# A minibinder for a phage head-tail connector protein

The starting design is a helical minibinder of 71 residues that rests mainly through its second and fourth helices on a phage gp6-like head-tail connector protein from Actinomycetes. Every structure described here is a model, and every binding outcome is computed rather than measured.

Target sequence: MALLTLDEAKAQLNLTTVTHDVELQAYVDSITAMVEWYVGPVEPQSVTETVNGRRGTLCLTRIPVVSLTSFTPILTGGTALTVADVTVDPLTGVVRRKDGGTFCGGPWTAAYTAGRDAVPPTLNLAARMLIQHLWRTQQGPGRPGLGGADDFDVTQPVPGFGYAVPNRVLQLLQPYRLPPGVA

Starting binder sequence: DEMEELYEKLKEKVSKVDDEYIKFVLKNLGEAYEVYKKLGEEEMNKKYYSDNYERTLFNMEKYIEKAESLQ

Here is the predicted structure of the unmutated complex.
Amino acid sequence: MALLTLDEAKAQLNLTTVTHDVELQAYVDSITAMVEWYVGPVEPQSVTETVNGRRGTLCLTRIPVVSLTSFTPILTGGTALTVADVTVDPLTGVVRRKDGGTFCGGPWTAAYTAGRDAVPPTLNLAARMLIQHLWRTQQGPGRPGLGGADDFDVTQPVPGFGYAVPNRVLQLLQPYRLPPGVA
Amino acid sequence: DEMEELYEKLKEKVSKVDDEYIKFVLKNLGEAYEVYKKLGEEEMNKKYYSDNYERTLFNMEKYIEKAESLQ
Repeated sequence: MALLTLDEAKAQLNLTTVTHDVELQAYVDSITAMVEWYVGPVEPQSVTETVNGRRGTLCLTRIPVVSLTSFTPILTGGTALTVADVTVDPLTGVVRRKDGGTFCGGPWTAAYTAGRDAVPPTLNLAARMLIQHLWRTQQGPGRPGLGGADDFDVTQPVPGFGYAVPNRVLQLLQPYRLPPGVA
Repeated sequence: DEMEELYEKLKEKVSKVDDEYIKFVLKNLGEAYEVYKKLGEEEMNKKYYSDNYERTLFNMEKYIEKAESLQ
């Protein structure tokens, strides 16, 4: 399920025609990419990665975790690790053995699904507020010098964004913010 | 105290690098460290995953290595 549909964007902006649909879709796509950079995948995606343990824990890089598929030993003679024998905290990606043991005998190739089965309503609200901001101020992609009135106080942009994001939008995203270094 | 040792090492390694992304990482991990200092490991583990103790240790070690590779 998408973060923000074209129909939701049009409803937010009180648009009833198709005149702007191509431009609005570009805003929706840009906003989706920005939100996913900040909070991680909004839809499920398959991930494989090399992991190693640290004493009693193992951390998966892509979060939130939807489900675990497998752990395959990389080294000849490496230790078997079965999904049924571990637990994962889906929000942190921290994996622990059910028996309380350690993760010896790695590394493993971990296969799992990351993202979300449903878009949290708060993220949808943040996306709707952001498209309203960009549309009304004409600050979407490719319009940096328009100089129109800015209805919101904005802070210094977060690195990686091509435009400033209102503080209120950032506040809605904060509970879902990824730790640094999640790609 | 392992968290404190890693955080001090991370600060030292990042101070020797001129890279905007890794400075941003240090700022965020510093915020997690302040949560740890205020609440301790057990309470930190009850918060959002950005403040989780094990995840913070993992990221500190990862970015110490990254900072060393950028020197």

On the binder's helix 2, F24 lies against target P159, while V25 and N28 lie against target P180. On helix 4, R55 hydrogen-bonds to the backbone of target L60, T61 and T92, with E54 and F58 meeting the target nearby. Binder E2 and E61 form salt bridges with target R54, and binder Y21 and Y63 hydrogen-bond to the backbone of target G181.

Each mutant is built from, and compared with, the best design so far, called the baseline. All changes are in the binder.

1. On helix 4, F58 rests against target C59. What does F58Y do? Predicted affinity stays about level, and the change is not kept. The tyrosine still touches C59, reaches target R54 and L58, and hydrogen-bonds to the backbone of target N52. Meanwhile binder R55 loses its bond to the backbone of target T61, so gains and losses may cancel.

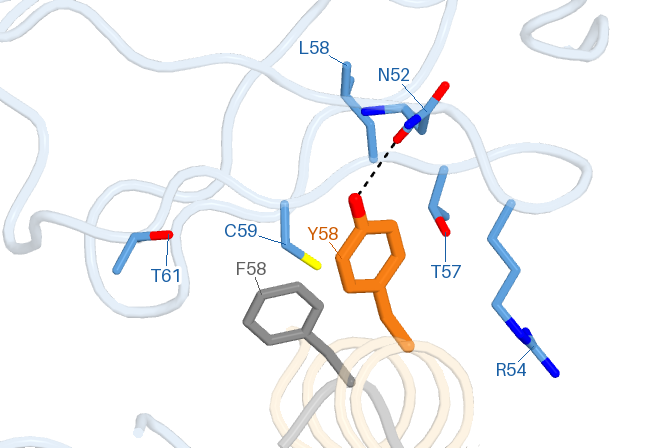
F58Y near target N52, R54, L58 and C59, with the old side chain in gray, the new one in orange and target residues in blue. Only one of the repeated predictions is pictured each time, with dashes for its possible hydrogen bonds; a bond that most other predictions lack is treated as absent in the text.

2. Binder V25 and N28 both touch target P180, and Y49 on helix 4 touches target L91. How does the combination V25R, N28E and Y49V fare? It ranks about even with the baseline and is set aside. The binder shifts, and E28 forms a salt bridge with target R177 while staying against P180. R25 reaches target W37 but also comes near the like charge of R177, and V49 has no lasting contact. These costs could offset the new ion pair.

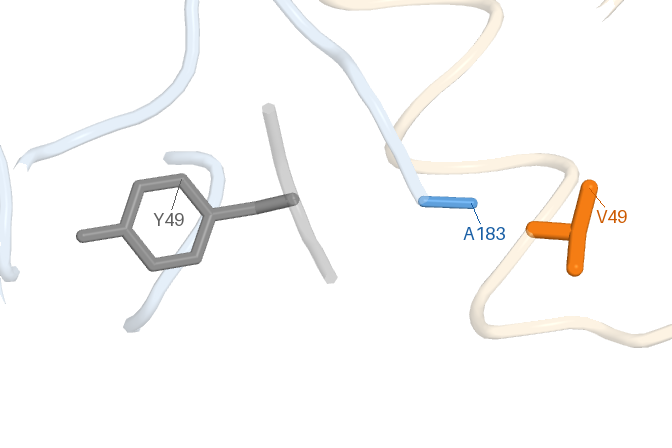
Y49V with target A183, the old binder superimposed on the new pose.

3. Binder Y21 bonds to the backbone of target G181, F24 covers target P159, and N59 on helix 4 grazes target P179 and P180. What follows from Y21S, F24T and N59L? The modelled interaction is about as strong as before, so the baseline stands. S21 makes no consistent contact and T24 only brushes target W37. In a shifted pose, however, L59 meets target G181 and binder N52 meets target P179, which may make up for the missing aromatic rings.

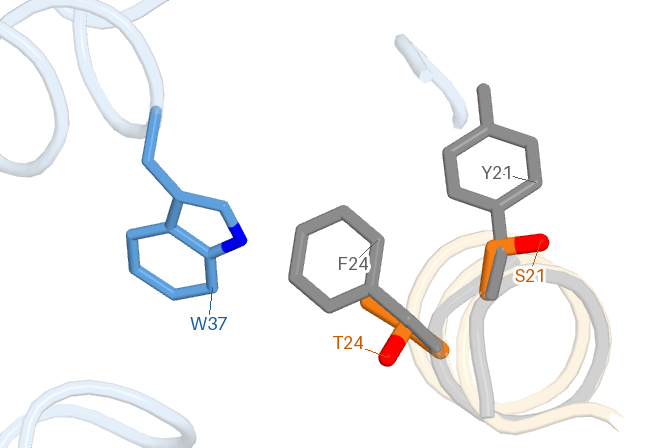
F24T and Y21S with target W37, the old binder superimposed on the new pose.

4. Binder E2 on helix 1 pairs with target R54 and R55, and E61 also pairs with target R54. Binder R55 bonds to the target backbone and lies against target I63. What happens with E2P, R55K and E61L? The mutant ranks far lower and is dropped. It has no reliable modelled pose, so any explanation rests on the old contacts. Both acidic partners of target R54 are gone, and lysine cannot reproduce arginine's spread of hydrogen-bond donors. Either loss could be responsible.

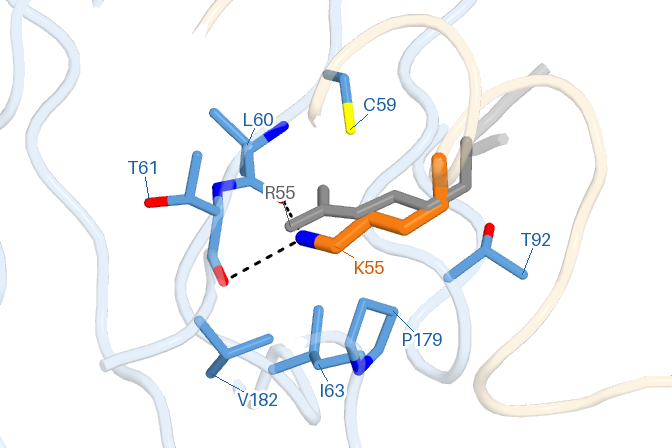
R55K among target L60, T61, I63 and T92.

5. Binder N28 sits against target P180. What is the effect of N28L alone? Predicted affinity decreases, the model cannot place the binder with confidence, and the change is rejected. Leucine might seem a natural neighbor for proline, but the charged target R177 and polar backbone groups are also close. The spot probably suits a side chain that can hydrogen-bond.

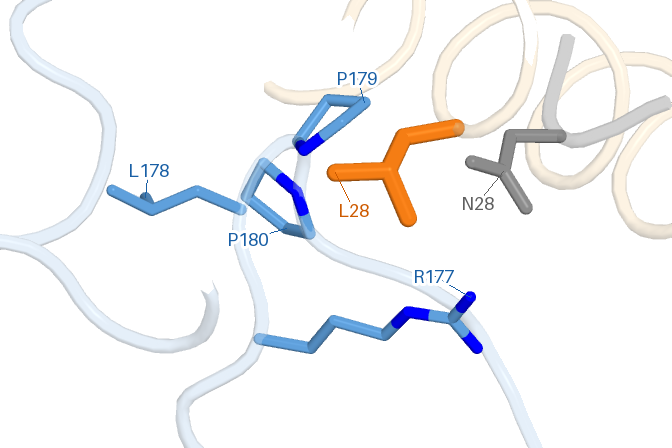
N28L beside target R177, P179 and P180.

6. Consider again binder E2 with its salt bridges, R55 with its backbone bonds, and F58 against target C59. Where do E2A, R55E and F58W leave the design? The set is computed to be highly unfavorable and is discarded. No dependable pose emerges. Glutamate cannot donate hydrogen bonds to backbone carbonyls as arginine does, alanine forms no salt bridge, and tryptophan needs more room, but their separate effects are unknown.

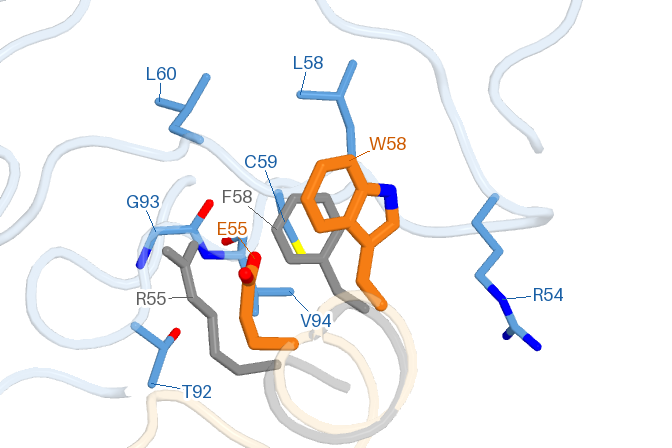
R55E and F58W near target C59, L60 and T92, the mutant superimposed on the earlier design's pose.

7. Binder E2 pairs with two target arginines, and F24 lies on target P159. What comes of E2Q with F24H? The modelled interaction gets much weaker, and neither change is kept. The binder's position is again uncertain. Since a mutant containing F24T held level, suspicion falls on the lost charge at position 2, although histidine could bring a problem of its own.

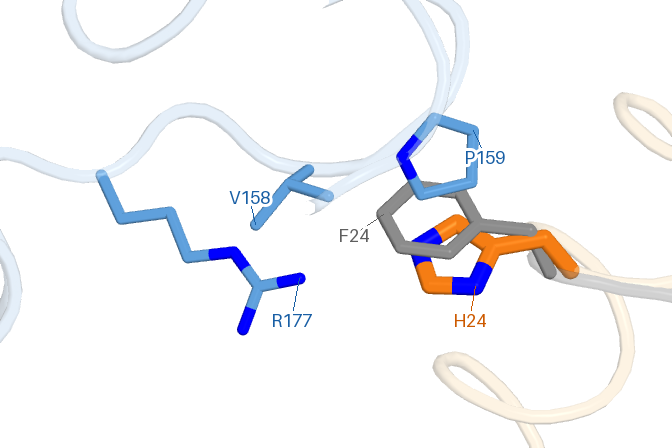
F24H near target V158, P159 and R177, the mutant superimposed on the earlier design's pose.

8. On helix 4, binder N52 touches target T92. What does N52L do? Predicted affinity increases greatly, and this mutant becomes the baseline. Leucine keeps the T92 contact and extends to target P179, probably filling a largely nonpolar gap better than an amide can. Elsewhere, binder S50 gains a hydrogen bond to target R96 and N28 gains one to the backbone of target G181, while Y49 leaves target L91.

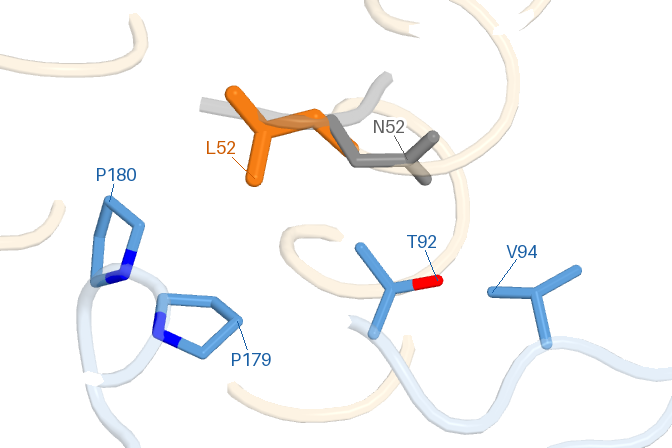
N52L with target T92, V94, P179 and P180.

9. Binder Y7 and E20 have no regular contact with the target, while N28 touches target P180 and bonds to the backbone of G181. How do Y7F, E20P and N28E compare? The ranking hardly moves, and the baseline is retained. F7 stays out of contact and P20 just skims target P159. E28 pairs with target R177 and keeps the backbone bond, but binder L29 loses touch with target G181. In this company, the salt bridge brings no net predicted gain.

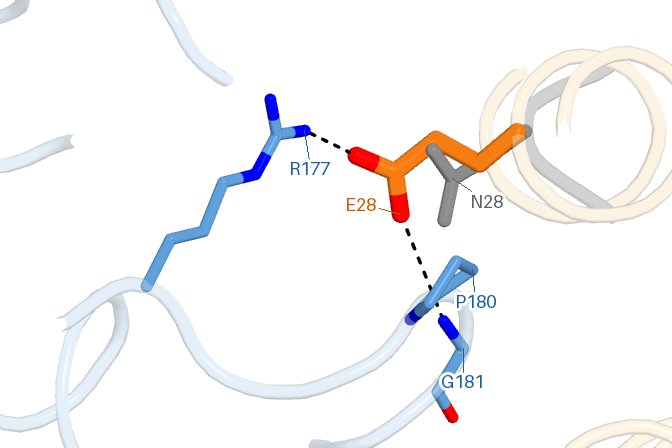
N28E with target R177, P180 and G181.

10. Binder D51 on helix 4 forms a salt bridge with target R96 and lies against target D89, T92 and V94, despite sharing the charge of D89. What about D51E? This change is computed to be strongly unfavorable and is not adopted. Glutamate keeps the same partners, so the local contacts do not explain the drop. Binder N28 does lose its hold on target P180 and G181, hinting that the extra length disturbs the fit farther away.

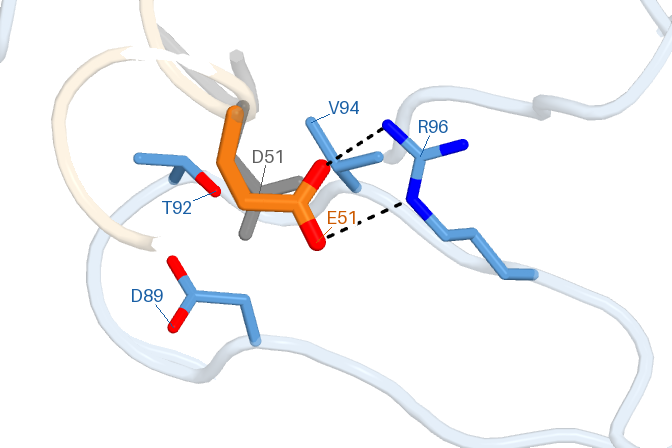
D51E among target D89, T92, V94 and R96.

11. In the current baseline, V25 only grazes target G181, and N28 contacts target P180 and G181. What do V25R and N28E do together? The modelled interaction gets stronger, and both are carried forward. R25 hydrogen-bonds to the backbone of target W37 and lies against target A183, while E28 pairs with target R177. Arginine's reach and glutamate's charge plausibly complement this surface. The same pair gave no gain in mutant 2, which carried Y49V and lacked N52L, so its value seems to depend on context.

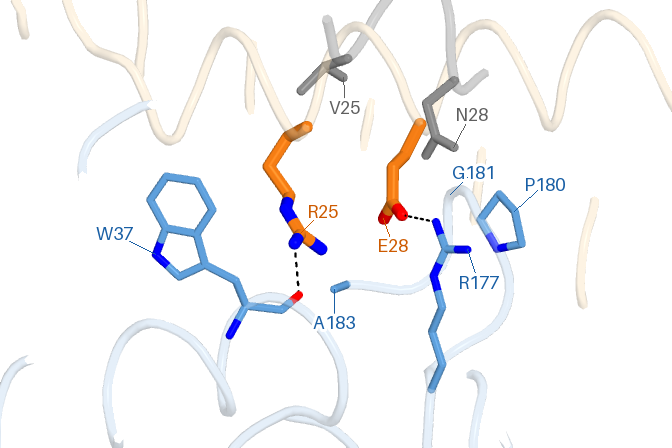
N28E and V25R with target W37, R177, P180 and A183.

12. Binder F58 now touches target C59 and T61, and N59 bonds to the backbone of target G181 and V182. What results from F58L with N59Y? The mutant ranks much lower, leaving the baseline in place. L58 touches target R54 and C59, while Y59 trades the backbone bonds for contacts with target C59 and T61. The pose moves, and binder R25 and L29 lose contacts with the target's tail. The bulky tyrosine may force this rearrangement, though it is never tested alone.

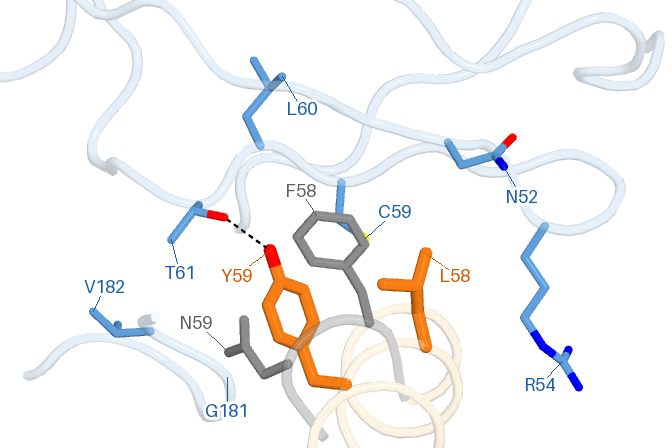
N59Y and F58L near target R54, C59, T61, G181 and V182.

13. Binder E20 touches target G160, F24 touches target W37 and Y38, and R55 bonds to the backbone of target L60, T61, T92 and V182. How do E20L, F24L and R55Y turn out? Predicted affinity falls, and the set is not kept. L20 meets target P159 and L24 stays on W37. Y55 lies against target I63, T92 and P179 but makes none of arginine's backbone bonds. The binder shifts, and L52 comes off P179. The missing bonds are a likely cause, consistent with the other mutants that replace binder R55.

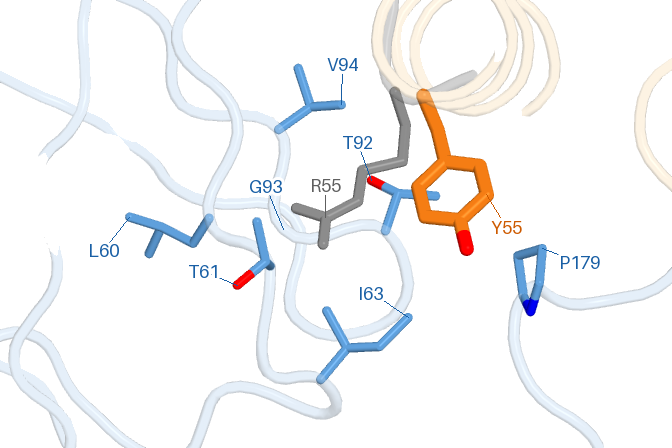
R55Y among target L60, T61, I63, T92 and P179.

14. Binder F58 lies on target C59 and T61, N59 bonds to the target's tail, and Y63 touches target A183 and bonds to its backbone. What is the effect of F58Q, N59L and Y63F? The computed interaction is essentially unchanged, and the baseline remains. In an altered pose, Q58 hydrogen-bonds to target T57 and the backbone of C59, L59 touches target T61, and F63 loses contact. Binder K62 gains a salt bridge with target E49. These new polar contacts may balance those lost at the tail.

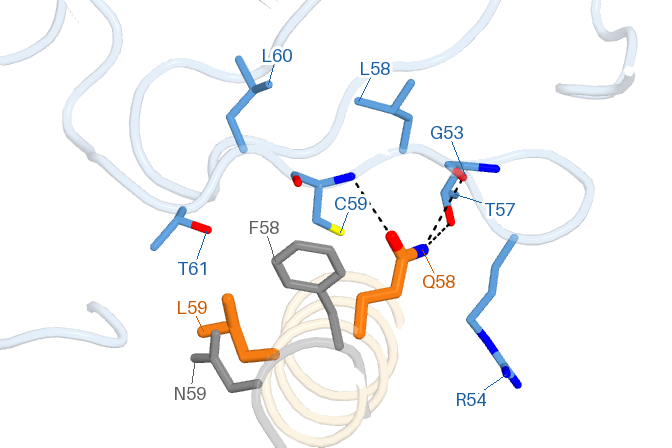
F58Q and N59L near target R54, T57, C59 and T61.

15. Binder I22 has no stable target contact, F24 lies against target W37 and Y38, and Y63 contacts target A183. What do I22L, F24Y and Y63N bring? The mutant ranks higher and becomes the baseline. Y24 sits against target W37 and P159 and hydrogen-bonds to target R177 and the backbone of P157. N63 bonds to the backbone of target G181, L22 remains out of contact, and binder R25 settles against target W37 and G181. A ring that also makes hydrogen bonds is an attractive explanation, but none of the three changes is isolated.

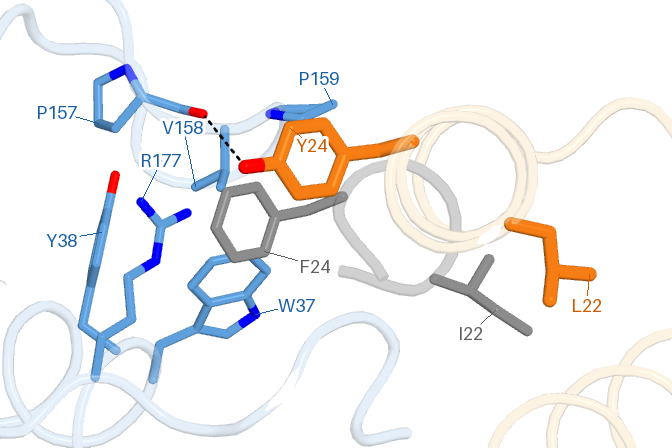
F24Y and I22L with target W37, P157, P159 and R177.

This last baseline is the best design overall. It carries I22L, F24Y, V25R, N28E, N52L and Y63N, ranks far above the starting design, and has a confidently predicted interface.

Final binder sequence: DEMEELYEKLKEKVSKVDDEYLKYRLKELGEAYEVYKKLGEEEMNKKYYSDLYERTLFNMEKNIEKAESLQ

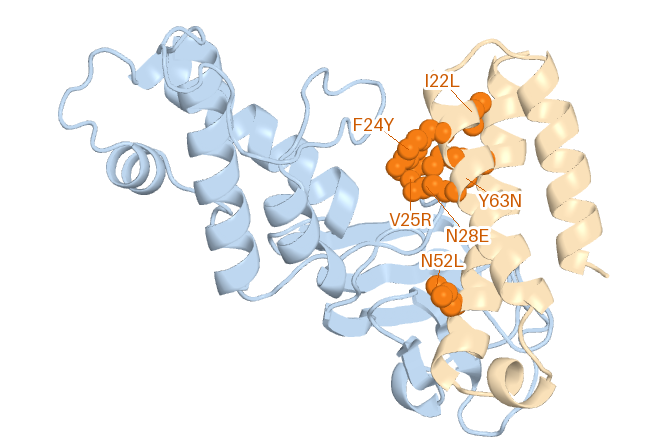
The final complex, with the target in pale blue, the binder in pale orange and the side chains that differ from the start as orange spheres.

What does this target want from a binder? On helix 4, the predictions favor leucine at position 52, against target P179, which is the one gain traced to a single change. Beside it they favor a short aspartate at 51, paired with target R96, and arginine at 55, bonded to the backbone of target L60, T61 and T92. Position 58 appears more tolerant, with tyrosine or glutamine present in mutants that hold level.

On helix 2, the favored combination is tyrosine at 24 and arginine at 25, both against target W37, with glutamate at 28 facing target R177. Asparagines at binder positions 59 and 63 bond to the backbone of the target's tail, and glutamates at 2 and 61 pair with target R54.

The predictions argue against lengthening binder D51 to glutamate or putting leucine at 28. They also disfavor replacing binder E2 or R55, or pairing leucine at 58 with tyrosine at 59, though that evidence comes only from combined changes.